# A minibinder for the ribonuclease VapC

The target is the ribonuclease VapC from Acidobacteriota.

Target sequence: MSESTLLDSNILIDYLRGRSEAVEFVEGLKTVPRISAVTVAELYAGVRDGREREVLDRLVASFEIVDVDEVIAVMGGLLKRQFARSHGIGIADAIIAATARVAGSKLATLNTKHFPMFPDIEAPYERA

Starting binder sequence: QPHRFFTKEELERIFEEVKRDTAGAPTEDEGARIFDRIMEKHGVPGIQAFILYFRFLKFLDAR

Every structure and every effect on binding described here is a computed prediction, not a measurement.

## 1. Glutamine in place of Arg55

With glutamine in place of Arg55, on the binder's third helix, predicted affinity decreases sharply. The arginine forms a salt bridge with the target's Glu27, whereas the mutant cannot be placed reliably on the target. Glutamine can donate hydrogen bonds but is shorter and uncharged, so the lost charge pair is a likely cause. The starting design remains the current lead.

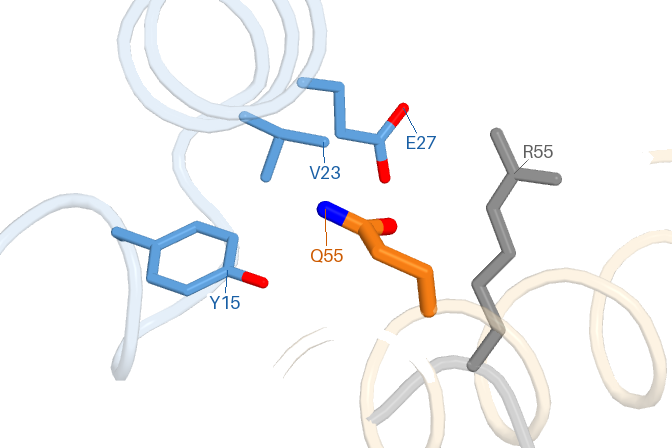
Glutamine (orange) in place of Arg55 (gray), overlaid on the earlier design's pose, with the target's Tyr15, Val23 and Glu27 in blue. In every panel, a dashed line is a polar contact in that particular model; the text follows the consensus of the predictions, so the two can differ.

## 2. Glutamate in place of Tyr53, histidine in place of Arg55

This mutant, with glutamate in place of Tyr53 and histidine in place of Arg55, is far less likely to bind, by the model. In the current lead, these third-helix residues respectively lie against the target's Arg58 and pair with its Glu27. The mutant has no dependable binding position. Glutamate gives up the aromatic surface, and histidine is short and mostly neutral. Either could be responsible, and neither is kept.

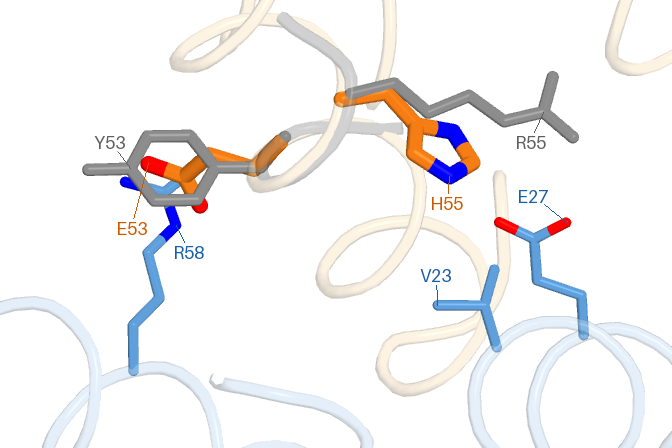
Glutamate for Tyr53 and histidine for Arg55, overlaid on the earlier pose, with the target's Val23, Glu27 and Arg58.

## 3. Histidine in place of Phe35

Putting histidine in place of Phe35, on the binder's second helix, increases predicted affinity. Both side chains only graze the target's Arg58, so the contacts do not explain the gain. A smaller, more polar ring may suit this spot at the edge of the interface, but that is conjecture. The mutant becomes the current lead.

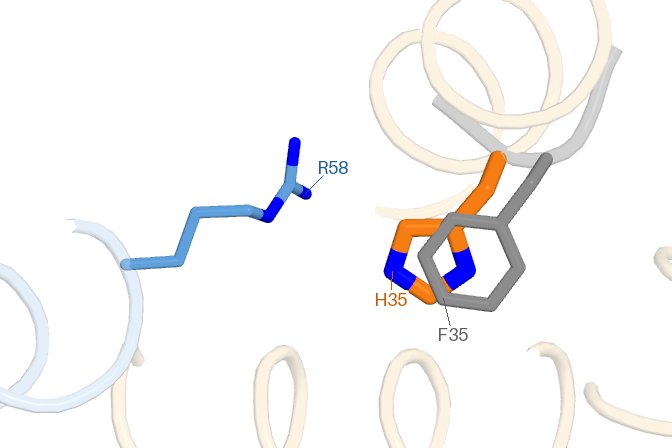
Histidine in place of Phe35, with the target's Arg58.

## 4. Tyrosine in place of His3

Tyrosine in place of His3, in the loop at the binder's N-terminus, makes binding much less likely, by the model. The histidine has no lasting contact with the target, yet with the larger ring the placement of the whole binder becomes uncertain. No lost contact accounts for this. The current lead keeps His3.

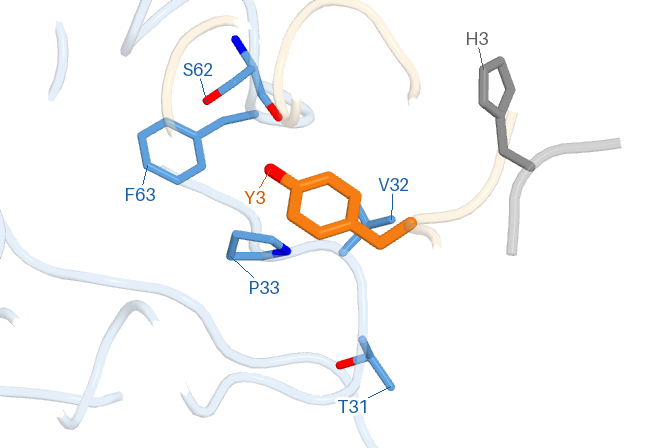
Tyrosine in place of His3, overlaid on the earlier pose, with the target's Thr31, Val32, Pro33, Ser62 and Phe63.

## 5. Tyrosine in place of Phe54

When the third helix carries tyrosine in place of Phe54, predicted affinity is essentially unchanged. Phenylalanine nestles against the target's Tyr15, Leu16 and Val55. Tyrosine still meets Leu16 and Val55 and adds a hydrogen bond to the backbone of Leu16, but loses the packing with Tyr15. The new bond may simply offset that loss and the cost of taking a hydroxyl out of water. Phe54 stays.

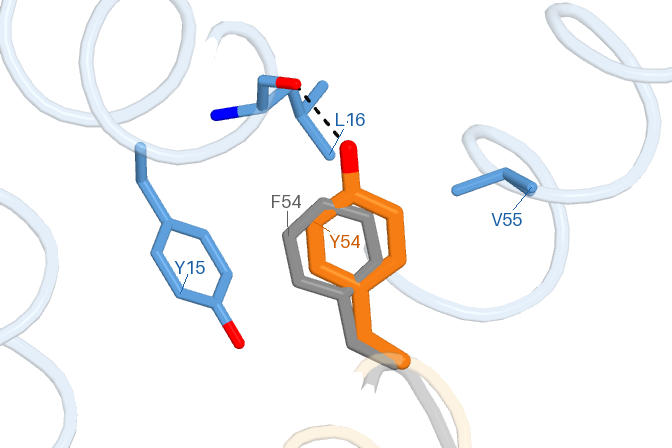
Tyrosine in place of Phe54, with the target's Tyr15, Leu16 and Val55.

## 6. Asparagine in place of Asp36

Predicted affinity decreases with asparagine in place of Asp36, on the second helix. The aspartate forms a salt bridge with the target's Arg58, while asparagine holds no persistent contact with the target. Because the two side chains are nearly the same size and shape, the comparison points to the negative charge as what matters. The swap is dropped.

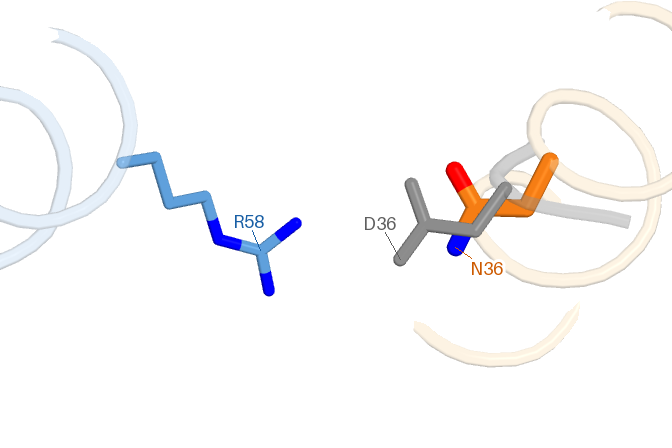
Asparagine in place of Asp36, with the target's Arg58.

## 7. Isoleucine in place of Asp61

A mutant with isoleucine in place of Asp61, near the end of the third helix, shows a large decrease in predicted affinity. The aspartate pairs with the target's Arg51, and with isoleucine no trustworthy complex emerges. A hydrocarbon side chain offers the arginine neither a countercharge nor a hydrogen bond, which probably leaves this end of the helix less well anchored. The current lead stands.

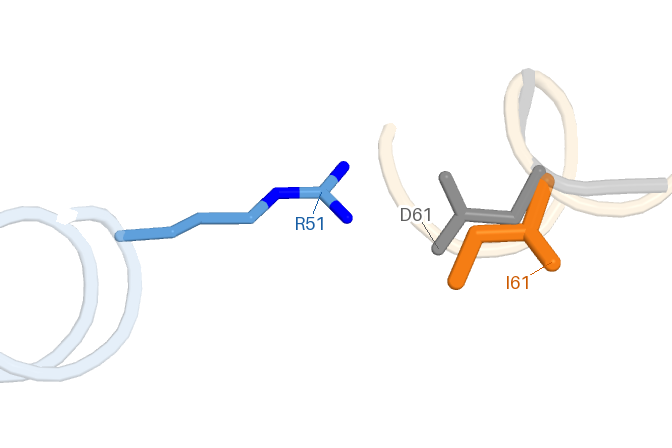
Isoleucine in place of Asp61, overlaid on the earlier pose, with the target's Arg51.

## 8. Tryptophan in place of Asp36

With tryptophan in place of Asp36, the binder is far less likely to bind, by the model. The second helix loses its salt bridge to the target's Arg58, and the binding position becomes unclear. Tryptophan can stack against arginine, but nothing suggests that this compensates here. The decrease exceeds that with asparagine, so bulk or lost polarity may add to the cost of the missing charge. Asp36 is retained.

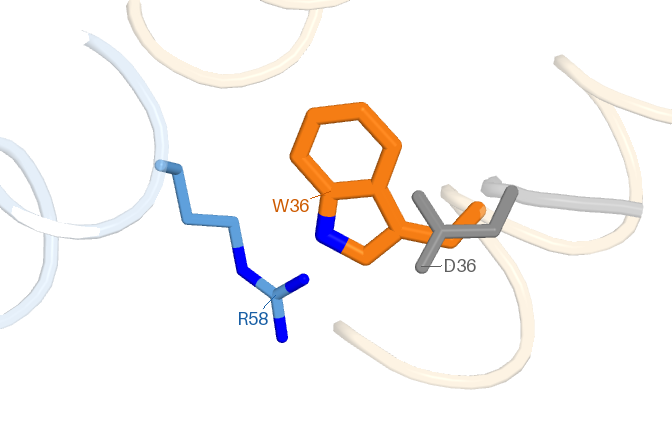
Tryptophan in place of Asp36, with the target's Arg58.

## 9. Glycine in place of Arg55

Glycine in place of Arg55 brings a steep decrease in predicted affinity. No side chain remains to reach the target's Glu27, and the model cannot settle on a complex. Glycine may also loosen the third helix, but helix-friendly glutamine fares badly too, so the missing salt bridge is the simpler shared explanation. The current lead keeps its arginine.

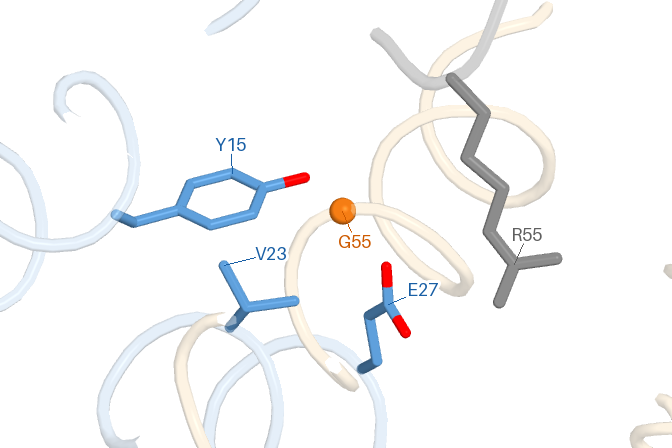
Glycine in place of Arg55, overlaid on the earlier pose, with the target's Tyr15, Val23 and Glu27.

## 10. Phenylalanine in place of Leu57

Placing phenylalanine in place of Leu57, on the third helix, makes the binder less likely to bind, by the model. Leucine brushes the target's Arg51 and Val55, whereas phenylalanine maintains no contact with the target. The larger side chain therefore adds no packing, perhaps because its rigid, flat ring fits this space less easily. Leu57 stays.

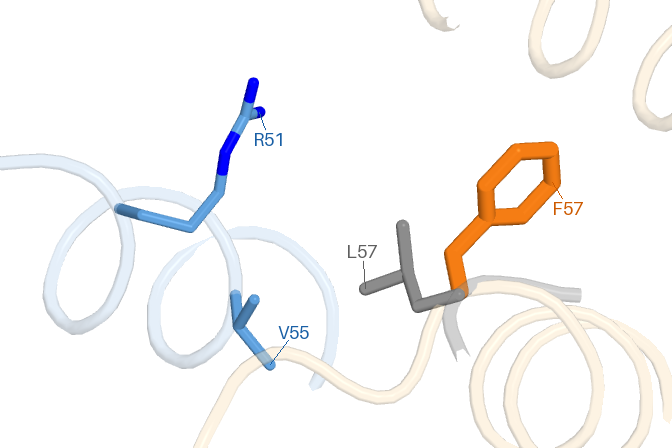
Phenylalanine in place of Leu57, with the target's Arg51 and Val55.

## 11. Valine in place of Ala32

Predicted affinity increases with valine in place of Ala32, on the binder's second helix. Like alanine, valine makes only glancing contact with the target's Arg58. The difference appears elsewhere: the binder's Tyr53, already lying against Arg58, now also rests on the target's Val55. The added bulk may adjust how the binder's helices sit and so improve the fit indirectly. This mutant, carrying His35 and Val32, becomes the current lead.

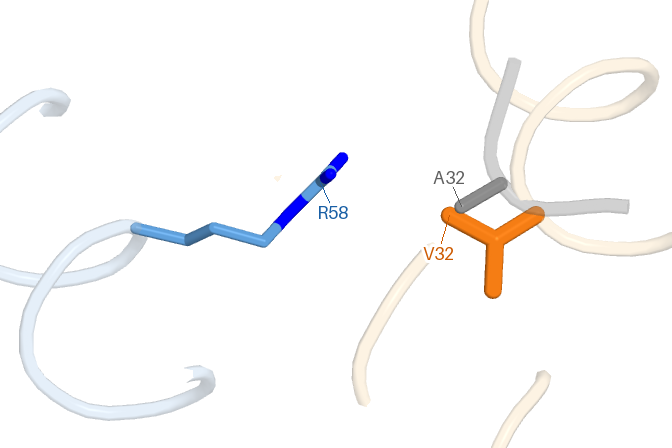
Valine in place of the binder's Ala32, with the target's Arg58.

## 12. Arginine in place of Tyr53, methionine in place of Phe54

Combining arginine in place of Tyr53 with methionine in place of Phe54 decreases predicted affinity greatly. In the current lead, these third-helix rings together cover the target's Tyr15, Leu16, Val55 and Arg58; the mutant has no reliable placement. Arginine would bring a positive charge close to Arg58, and methionine replaces a broad ring with a flexible chain. Both are plausible causes that this mutant cannot separate, and both swaps are dropped.

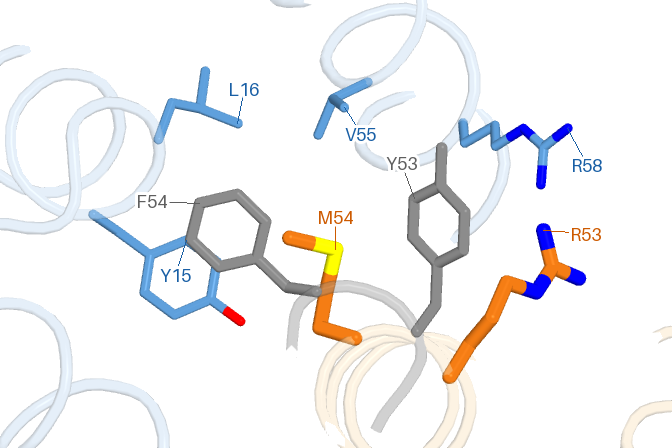
Arginine for Tyr53 and methionine for Phe54, with the target's Tyr15, Leu16, Val55 and Arg58.

## 13. Leucine in place of both Asp36 and Lys58

With leucine in place of Asp36 and leucine in place of Lys58, binding is much less likely, by the model. Asp36 supplies the salt bridge to the target's Arg58, while the binder's Lys58, on the third helix, only skims the target's Gly18 and Val23. The mutant's position on the target is unresolved. Given the other swaps at Asp36, losing that charge could be enough, though the effect of replacing Lys58 is unknown. Neither leucine is kept.

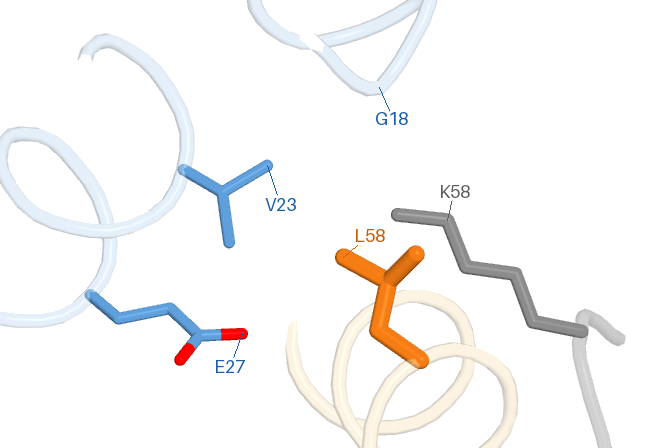
Leucine in place of the binder's Lys58, overlaid on the earlier pose, with the target's Gly18, Val23 and Glu27.

## 14. Tyrosine in place of His3, lysine in place of Pro45

Tyrosine in place of His3, together with lysine in place of Pro45, increases predicted affinity. Neither original loop residue holds a contact with the target. Tyr3 now leans on the target's Val32, while Lys45 still makes no lasting contact. Nearby on the third helix, the binder's Ile47 gains packing with the target's Val26, perhaps because removing proline lets the preceding loop relax.

The same tyrosine causes a large predicted decrease in mutant 4, which has neither Lys45 nor the binder's Val32. Its effect thus seems to depend on its surroundings, and neither swap can take the credit alone. Both pass into the current lead.

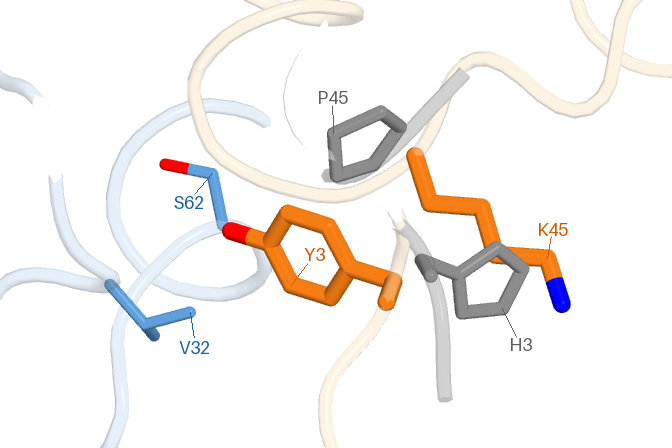
Tyrosine for His3 and lysine for Pro45, with the target's Val32 and Ser62.

## 15. Proline in place of Asp36

Proline in place of Asp36 leads to a large decrease in predicted affinity. The salt bridge with the target's Arg58 is gone, and the model finds no convincing arrangement of the two proteins. Besides lacking the charge, proline has no backbone amide hydrogen to donate and may distort the second helix. The current lead is unchanged.

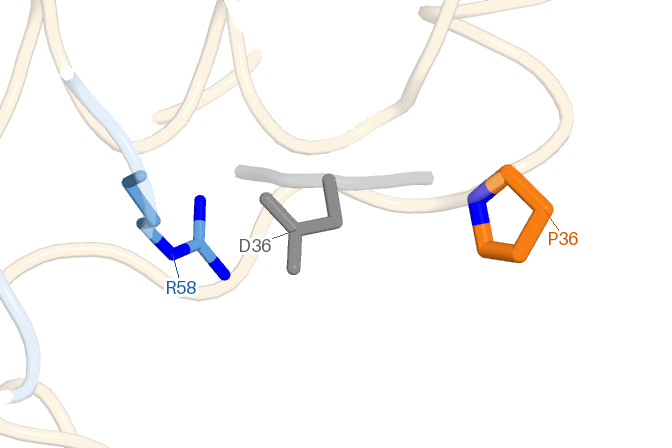
Proline in place of Asp36, overlaid on the earlier pose, with the target's Arg58.

## 16. Serine in place of Glu28

A binder with serine in place of Glu28, early in the second helix, is far less likely to bind, by the model. In the current lead, this glutamate forms a salt bridge with the target's Arg51. Serine, short and neutral, keeps no contact with the target. Although the binder's Asp61 also pairs with Arg51 in the current lead, it apparently cannot make up for the loss. Glu28 stays.

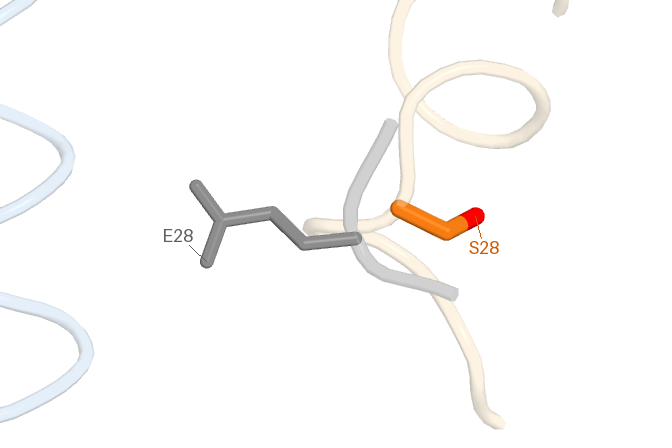
Serine in place of Glu28, with the old binder overlaid on the new pose and no target residue near enough to be drawn.

## 17. Isoleucine in place of Asp36

Predicted affinity decreases markedly with isoleucine in place of Asp36. The pairing with the target's Arg58 again gives way to an uncertain complex. Isoleucine is branched, nonpolar and unable to balance the arginine's charge, which fits the view that this position needs an acid. The swap is not kept.

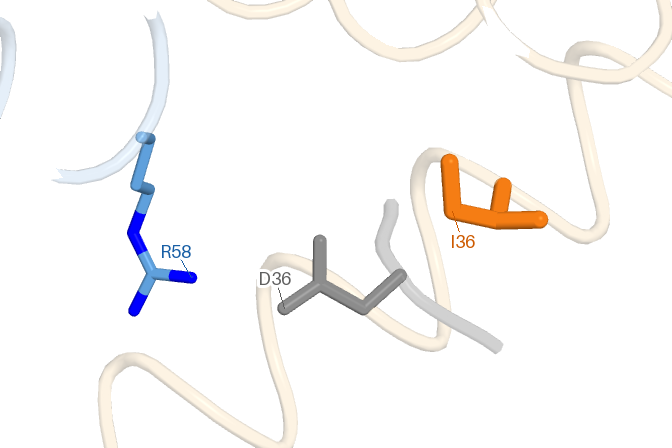
Isoleucine in place of Asp36, with the target's Arg58.

## The resulting design and what VapC favors

Mutant 14 is the best design overall, carrying Tyr3, Val32, His35 and Lys45. Its predicted affinity is far higher than that of the starting design, and its interface is modelled with confidence.

Final binder sequence: QPYRFFTKEELERIFEEVKRDTAGAPTEDEGVRIHDRIMEKHGVKGIQAFILYFRFLKFLDAR

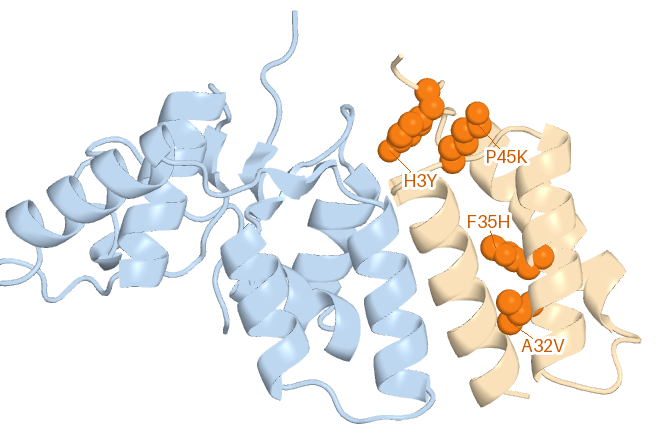
The whole final complex, with the target in pale blue, the binder in pale orange and the side chains that differ from the start as orange spheres.

The predictions favor a hydrophobic face on the binder's third helix. Phe50 lies against the target's Tyr15, Val55, Arg58 and Leu59, Tyr53 against Val55 and Arg58, and Phe54 against Tyr15, Leu16 and Val55. Tyrosine serves about equally well at position 54. The binder's Ile47 meets the target's Val26, Pro33 and Phe63, and Ile51 meets Val26 and Glu27. From the N-terminal loop, Phe5 covers the target's Lys30, Thr31 and Val32, with Tyr3 joining it at Val32. The roles of Phe5, Ile47, Phe50 and Ile51 rest on modelled contacts alone, as none is swapped.

Around that face, the predictions favor matched charges: the binder's Arg55 for the target's Glu27, Asp36 for the target's Arg58, and both Glu28 and Asp61 for the target's Arg51. The gains come from peripheral swaps that leave this core in place, namely His35, Val32 and the pair of Tyr3 and Lys45.

The model disfavors a ring in place of Leu57, which rests against the target's Arg51, as well as removing both rings at positions 53 and 54 or introducing Tyr3 without its accompanying swaps. Above all, it argues against neutralizing the binder's salt-bridging residues, since every mutant that does so has lower predicted affinity.